Mutating a minibinder against dTDP-4-dehydrorhamnose 3,5-epimerase

The target is a bacterial dTDP-4-dehydrorhamnose 3,5-epimerase.

Target sequence: MEFLPTKLSGCSLIRMQPVGDSRGYFVRTFCAREFSEHGIEPHLAQASYSFNARRGTLRGLHFQAAPAMEDKLVRCIRGAIFDVMVDIRPGSPTFGDWVGYELSDSNHLQLHSVRGFAHGFQALTDDCIVAYHIAQFYEADKSAGIRWDDPDIGVEWPLEPTDQSPRDLQLPLLKDIDQERLMPY

Starting binder sequence: MKEKIEEGNVEIDVEDNGKKVVIRVEIESDSDEDWKLAMREVSKIIRETPKGQPVMVFIRELPRRRRR

Predicted starting complex, target first:
Amino acid sequence: MEFLPTKLSGCSLIRMQPVGDSRGYFVRTFCAREFSEHGIEPHLAQASYSFNARRGTLRGLHFQAAPAMEDKLVRCIRGAIFDVMVDIRPGSPTFGDWVGYELSDSNHLQLHSVRGFAHGFQALTDDCIVAYHIAQFYEADKSAGIRWDDPDIGVEWPLEPTDQSPRDLQLPLLKDIDQERLMPY
Amino acid sequence: MKEKIEEGNVEIDVEDNGKKVVIRVEIESDSDEDWKLAMREVSKIIRETPKGQPVMVFIRELPRRRRR
């Protein structure tokens, strides 16, 4: 795998390298050794995927509150998404800054963040399947988030949202989140 | 401001409106060399982008064109 820095320290772009023949291809999506060699958490606690029926479906921005913070690896295994990581570490020189990357079944890219980031994405195609490798267990009482349209973060979503959960629409603005819930830089 | 970088099978369009930078990469090849070239150019653009200015990156692999 090829590991590339993003504009945010602790957020890495990962290029997977498919190996192919006439049947199709094989691609390794996770390697504990390669991750460890690049300073990325090599442990997997939970692996999941989501199905996103409509182009423009928007999920996020999500995180788990301290002390149950998540290292998160994200890829799109069917279709394409615009994937976003937001630095929410108090004291970070990039606090409130974000990056966005197209992840797709054809570009073979993954986005990884250390703890202290919020995550969201928008489906760029219908019938998207998004896969997650997370180095923390889900804890319902630590599940948290930030409004996708937070004006201080200013994420530029490529499409009008077509489907969002009621919970995501009621998430707070970053300024209104108790900083004790966030991981300091 | 708009810039275009073309090299072989890689085209990179950069749009900087002072508030954000949008990088659009189109690759007409599945060669590892072209992908490494594309990723190096994207990384350079990101490093040259001012602190606090968000960067959006769109990367698409296009069908190969026939060579003449």
């Amino acid at each position: 795998m090829e590991f590339l820095p993003t504009k945010l320290s602790g957020c890495s772009l990962i290029r997977m390298q498919p190996v192919g023949d006439s049947r199709g291809y094989f691609v390794r999506t996770f390697c504990a050794r390669e991750f460890s060699e690049h300073g990325i958490e090599p442990h997997l606690a939970q692996a999941s995927y989501s199905f996103n029926a409509r182009r423009g479906t928007l999920r996020g921005l999500h995180f788990q509150a301290a002390p149950a913070m998540e290292d998160k690896l994200v890829r799109c295994i069917r279709g394409a998404i615009f994937d976003v990581m937001v630095d929410i570490r108090p004291g970070s020189p990039t606090f409130g800054d974000w990056v966005g990357y197209e992840l797709s079944d054809s570009n073979h890219l993954q986005l990884h963040s250390v703890r202290g980031f919020a995550h969201g994405f928008q489906a760029l195609t219908d019938d998207c399947i998004v896969a997650y490798h997370i180095a923390q267990f889900y804890e319902a009482d630590k599940s948290a988030g930030i409004r996708w349209d937070d004006p201080d973060i200013g994420v530029e979503w490529p499409l009008e949202p077509t489907d969002q959960s009621p919970r995501d629409l009621q998430l707070p603005l970053l300024k209104d989140i108790d900083q004790e819930r966030l991981m300091p830089y | 401001m708009k810039e275009k970088i073309e090299e072989g099978n890689v085209e990179i369009d950069v749009e900087d409106n002072g508030k954000k930078v949008v990088i659009r990469v189109e690759i007409e090849s599945d060669s590892d060399e072209d992908w490494k070239l594309a990723m190096r150019e994207v990384s350079k653009i990101i490093r040259e982008t001012p602190k606090g200015q968000p960067v959006m990156v769109f990367i698409r692999e296009l069908p190969r064109r026939r060579r003449r």

All structures and outcomes here are computed rather than measured, so real binding may differ.

What happens when P54G puts glycine into a binder loop? The calculation disfavors it, and the starting sequence remains the running best. The proline rests against target W98, whereas glycine hardly reaches that ring. Proline offers a small nonpolar surface and also restricts the backbone, so the mutation probably costs both packing and loop stiffness. Nearby, a backbone hydrogen bond to target K7 passes from binder T49 to binder Q53.

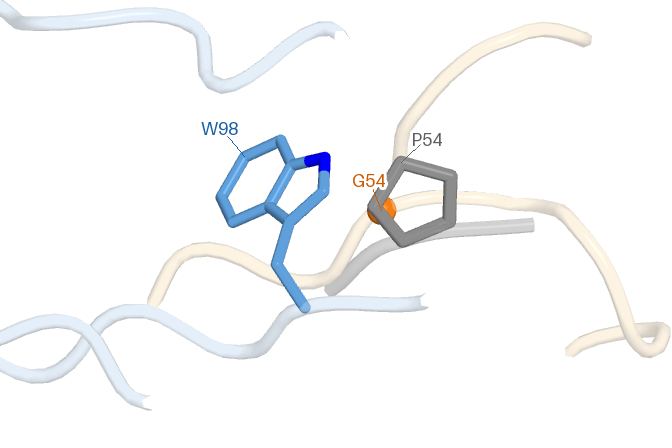
P54G beside target W98, with the old side chain in gray, the new one in orange and target residues in blue. These views use one predicted model apiece and draw its polar contacts as dashes; the text counts only contacts that most of the models share.

How does M39F, in the binder's helix, fare? It is disfavored and is not kept. Methionine lies against target L4, while phenylalanine reaches target R15 and L109 as well. Elsewhere, binder K36 meets target E2, and binder R60 gains a salt bridge to target E102. These added contacts do not explain the result, though a rigid ring may fit this surface less comfortably than a flexible methionine.

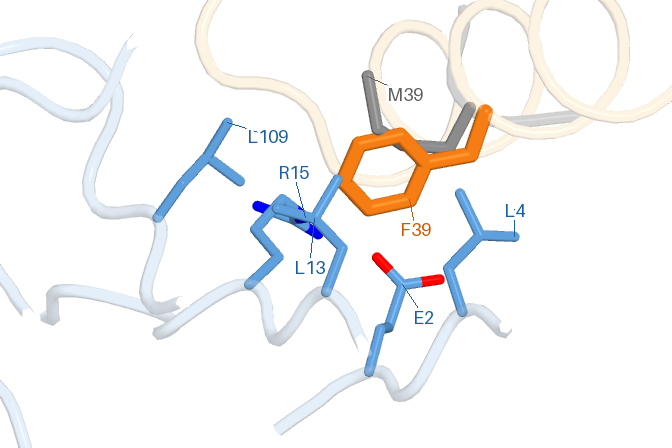
M39F with target E2, L4, L13, R15 and L109.

What does D32S do in the same helix? The calculation disfavors this design, so aspartate stays. D32 forms a salt bridge with target R15, while serine only grazes target Q17. A short, neutral side chain cannot offer arginine an opposite charge, and the lost pairing is the likely cost.

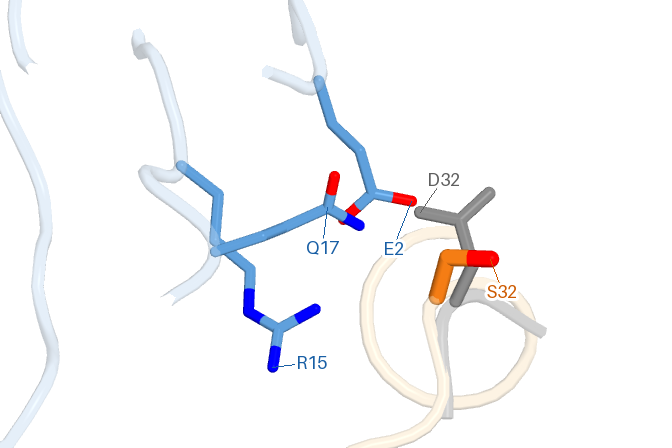
D32S with target E2, R15 and Q17, the old binder overlaid on the new pose.

Does the loop mutation Q53E make a difference? It is favored by the calculation and becomes the running best. Glutamine and glutamate both make only marginal contact with target K7, so no new interaction accounts for the gain. The two are similar in size, and a negative charge near that lysine may help through longer-range attraction.

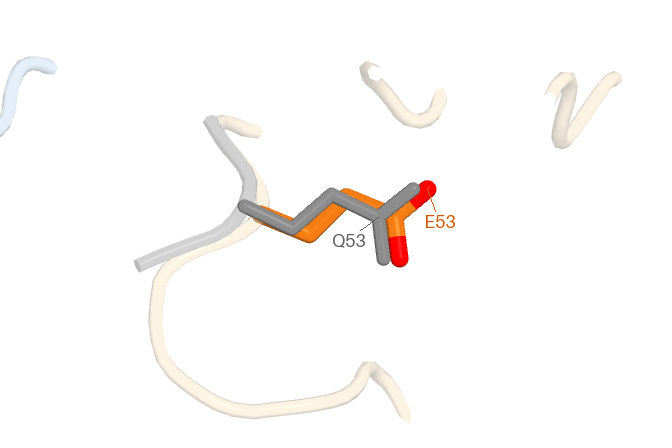
Q53E, with no target residue near enough to be drawn.

With E53 in place, what comes of I59V in the binder's fourth strand? This design is favored, and V59 joins E53 in the running best. Either residue makes backbone hydrogen bonds to target E102 and N107 and sits against target N107 and L109. Valine keeps the branched, nonpolar shape that suits a strand with one carbon fewer, which may let it settle more easily. Binder D32 also gains a hydrogen bond to target Q17, and binder T49 stops packing against target K7, so the cause need not be local.

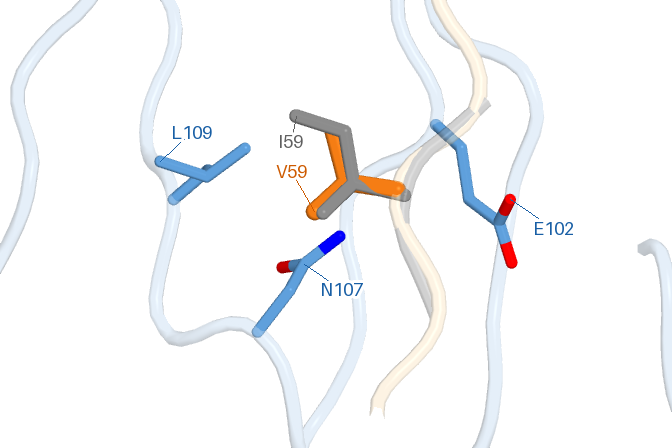
I59V with target E102, N107 and L109.

What follows when K51E reverses a charge in the binder loop? The calculation favors it, and the running best now carries E51, E53 and V59. In the starting design K51 lay against target P93 and hydrogen-bonded to its backbone, but by this stage it only brushes target P93 and K7. Glutamate keeps just a faint contact with K7. Direct contacts give no clear reason for the gain, although a more negative loop may be a better neighbor for that positively charged residue.

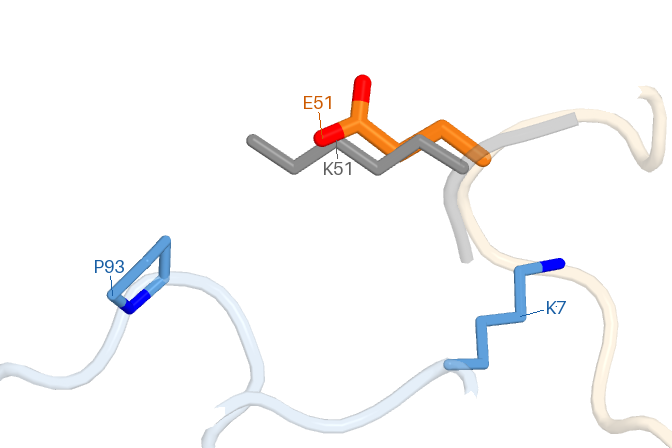
K51E with target K7 and P93.

How does P54G behave now that the surrounding loop is more acidic? It is strongly disfavored, and proline is retained. As before, glycine gives up nearly all of the contact with target W98. The mutations carried forward evidently do not replace whatever packing or backbone restraint the proline supplies.

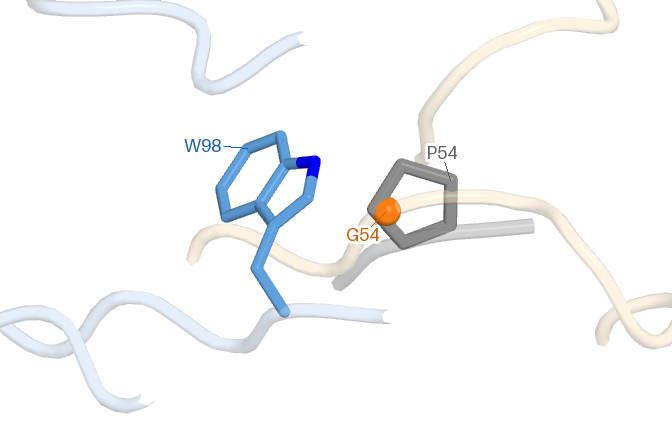
P54G next to target W98.

And what of M39F on this updated binder? The calculation strongly disfavors it, leaving the running best unchanged. The ring extends beyond methionine's partner, target L4, to target L13, R15 and L109. In both backgrounds phenylalanine touches more of the target and fares worse, which suggests that shape or flexibility matters more here than the extent of contact.

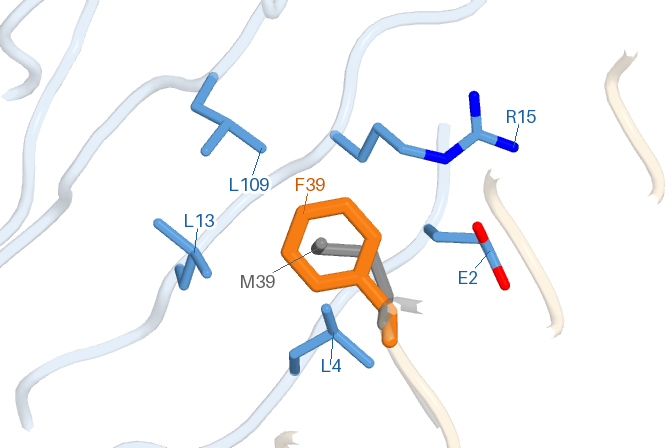
M39F among target E2, L4, L13, R15 and L109.

What is the effect of S43A, farther along the binder helix? It is neither favored nor disfavored, so serine stays. S43 only skims target L4, and alanine has no consistent contact with the target. The serine hydroxyl therefore seems to contribute little to the modelled interface.

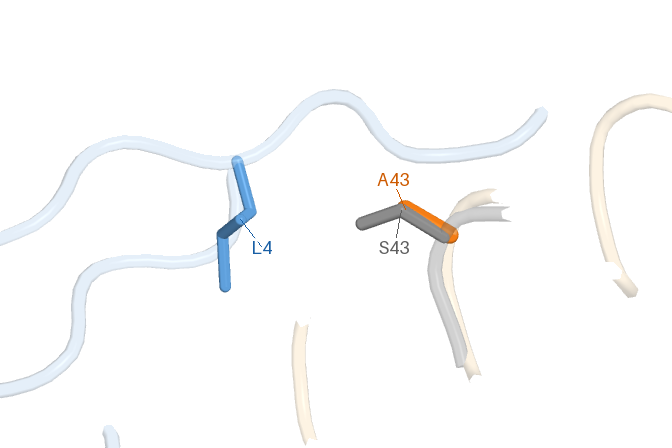
S43A near target L4.

What if P54W places a large aromatic residue in the binder loop? This design is heavily disfavored and is set aside. Proline has a defined seat against target W98, but with tryptophan the binder cannot be placed with confidence, so its contacts cannot be interpreted. A bigger nonpolar surface appears to be no substitute for proline's compact ring and restricted backbone.

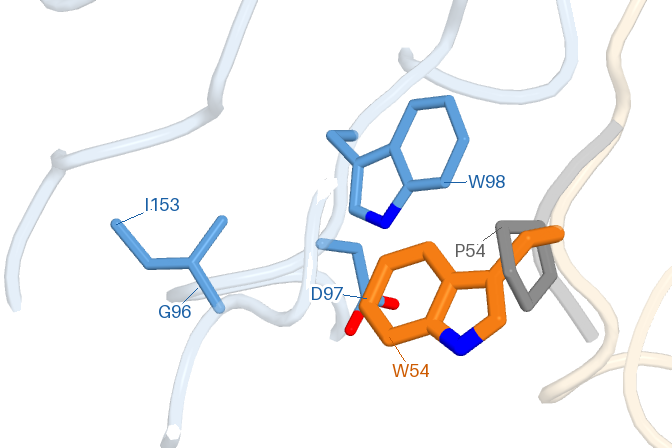
P54W with target G96, D97, W98 and I153.

How is V55I, in the binder's fourth strand, received? It is strongly disfavored by the calculation, and valine remains. Both residues lean on target K7 and form a backbone-to-backbone hydrogen bond with target G100, so the contacts leave the large penalty unexplained. One possibility is that the extra carbon is hard to accommodate where the binder strand pairs with the target strand.

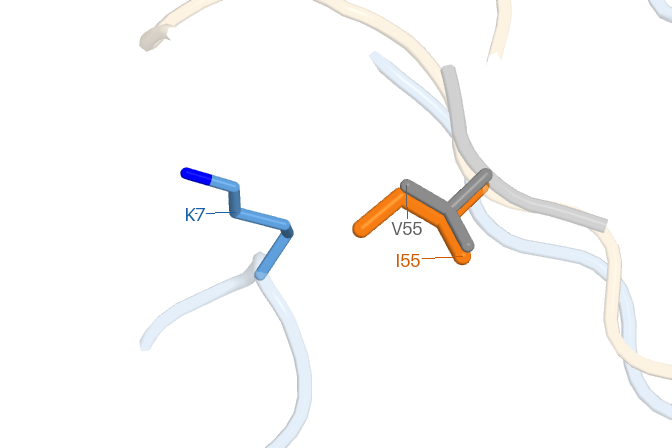
V55I beside target K7.

What does M56N do at the next position along that strand? The calculation strongly disfavors it, and it is not carried forward. Methionine nestles against target F82, W98 and E156, whereas the asparagine design yields no reliable bound arrangement. A long, sulfur-containing side chain suits aromatic rings, and a short polar amide probably cannot cover them in the same way.

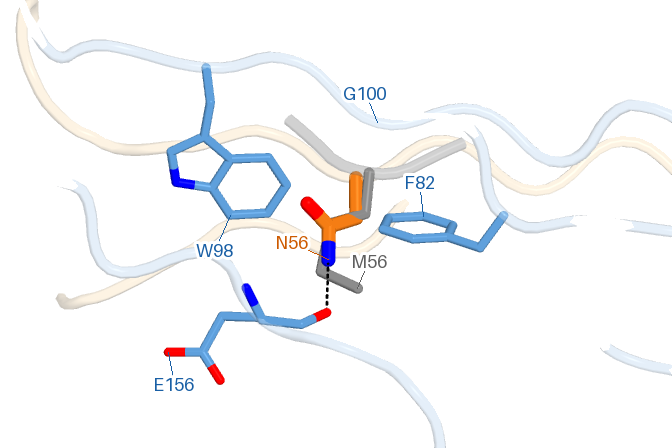
M56N with target F82, W98, G100 and E156.

How does the nonpolar alternative M56I compare with the running best? It too is strongly disfavored, so methionine stays. The defined fit against target F82, W98 and E156 again gives way to an uncertain placement of the binder. Taken with asparagine, this suggests that being hydrophobic is not enough, and that the site calls for methionine's reach and unbranched flexibility.

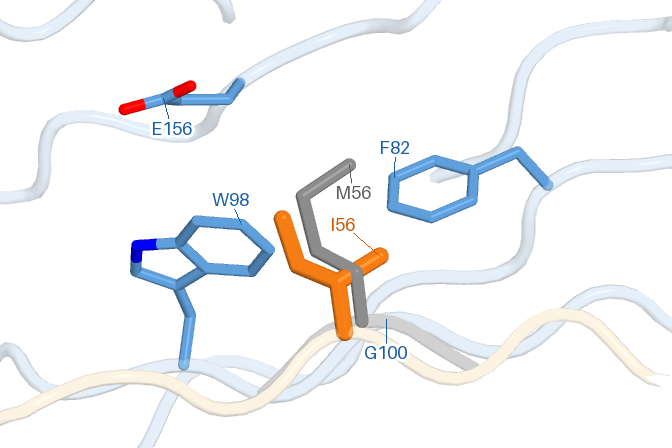
M56I with target F82, W98, G100 and E156.

What happens when E61Q removes a charge farther along the binder strand? The design is disfavored by a wide margin and is dropped. Glutamate and glutamine each make only glancing contact with target S106, and binder W35 gains contact with target L109. Nothing in these contacts explains so large an effect. The negative charge may matter at longer range or within the binder itself.

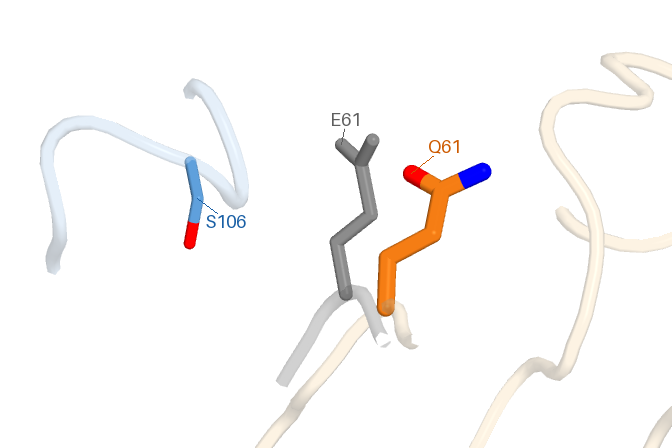
E61Q near target S106.

Does K36R, which exchanges one positive residue for another in the binder helix, change anything? The calculation has no real preference, and lysine is kept. K36 lies at the fringe of target E2, R15 and Q17, and arginine is similarly loose beside E2 and R15. Neither forms a firm interaction, which is consistent with the even result.

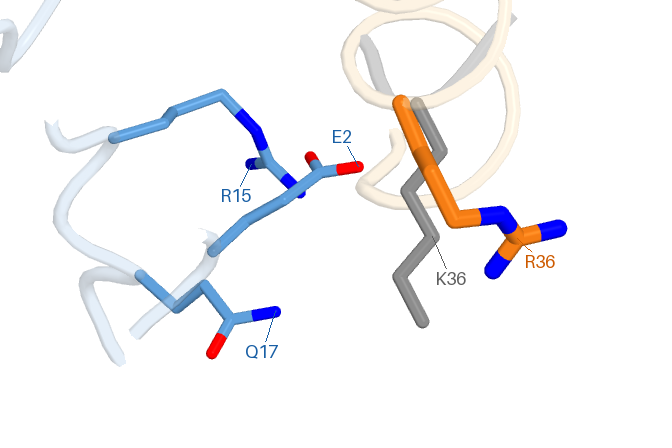
K36R with target E2, R15 and Q17.

What does E53W bring to the binder loop? It comes out about level with the running best, which keeps E53. By now that glutamate makes a backbone hydrogen bond to target K7, while tryptophan has only slight contact with the lysine. Losing the bond and the charge carries no clear cost, so charge alone is a doubtful explanation for the earlier gain from Q53E. The position seems to accept very different side chains.

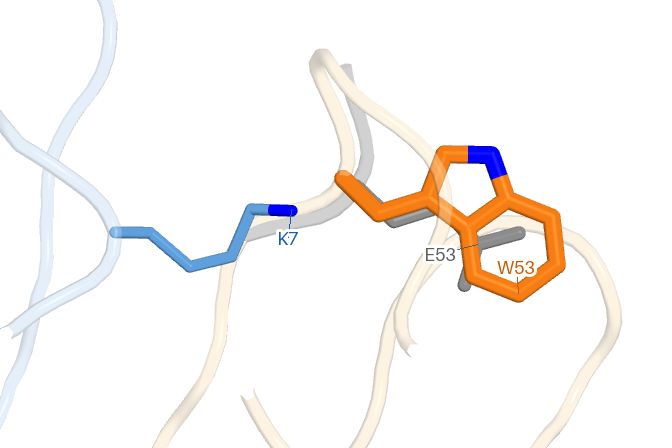
E53W beside target K7.

How does leucine do at the neighboring loop position, in P54L? It is strongly disfavored by the calculation, and proline stays. In place of proline's contact with target W98, there is no trustworthy bound structure to examine. With glycine, tryptophan and leucine all disfavored, the likeliest reading is that this position depends on proline's particular geometry, just before the strand that pairs with the target.

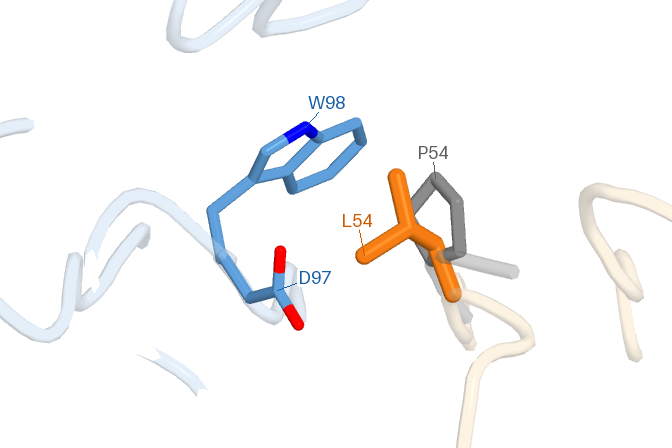
P54L with target D97 and W98.

The best design overall combines K51E, Q53E and I59V. The calculation strongly favors it over the starting binder, and its interface is predicted with confidence.

Final binder sequence: MKEKIEEGNVEIDVEDNGKKVVIRVEIESDSDEDWKLAMREVSKIIRETPEGEPVMVFVRELPRRRRR

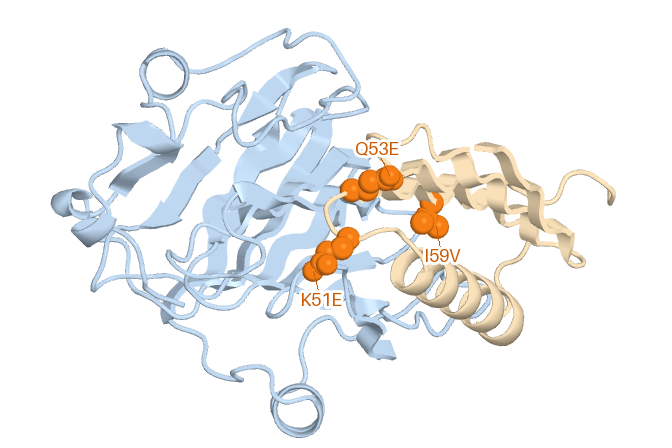
The whole final complex, with the target in pale blue, the binder in pale orange and the side chains changed by K51E, Q53E and I59V as orange spheres.

What, then, does this target want from a binder? The predictions favor a strand that pairs with the target's own, with backbone hydrogen bonds from binder V55, V57 and V59 to the stretch formed by target G100, E102 and N107. Valine is preferred to isoleucine at binder positions 55 and 59. Binder position 56 calls for a long, flexible methionine against target F82 and W98, and position 54 for proline against W98. Binder V57 and F58 cover target Y101 and F82 respectively, though neither was varied.

On the binder helix, the predictions favor an acidic D32 opposite target R15 and a pliable M39 against target L4. Binder W35 against target R15 and N107, binder I46 against target K7, and a salt bridge from binder loop residue K20 to target E156 add support that was not tested. Near target K7, glutamate is favored over the starting residues at binder positions 51 and 53, although tryptophan does about as well at 53. Binder positions 36 and 43 tolerate the conservative mutations tried.

The changes to avoid in the binder, by these predictions, are replacing P54 or M56, enlarging V55, putting phenylalanine at 39, and removing the negative charge at 32 or 61. Preserving the close fit of these interface residues appears to serve predicted binding better than adding bulk to touch more of the target.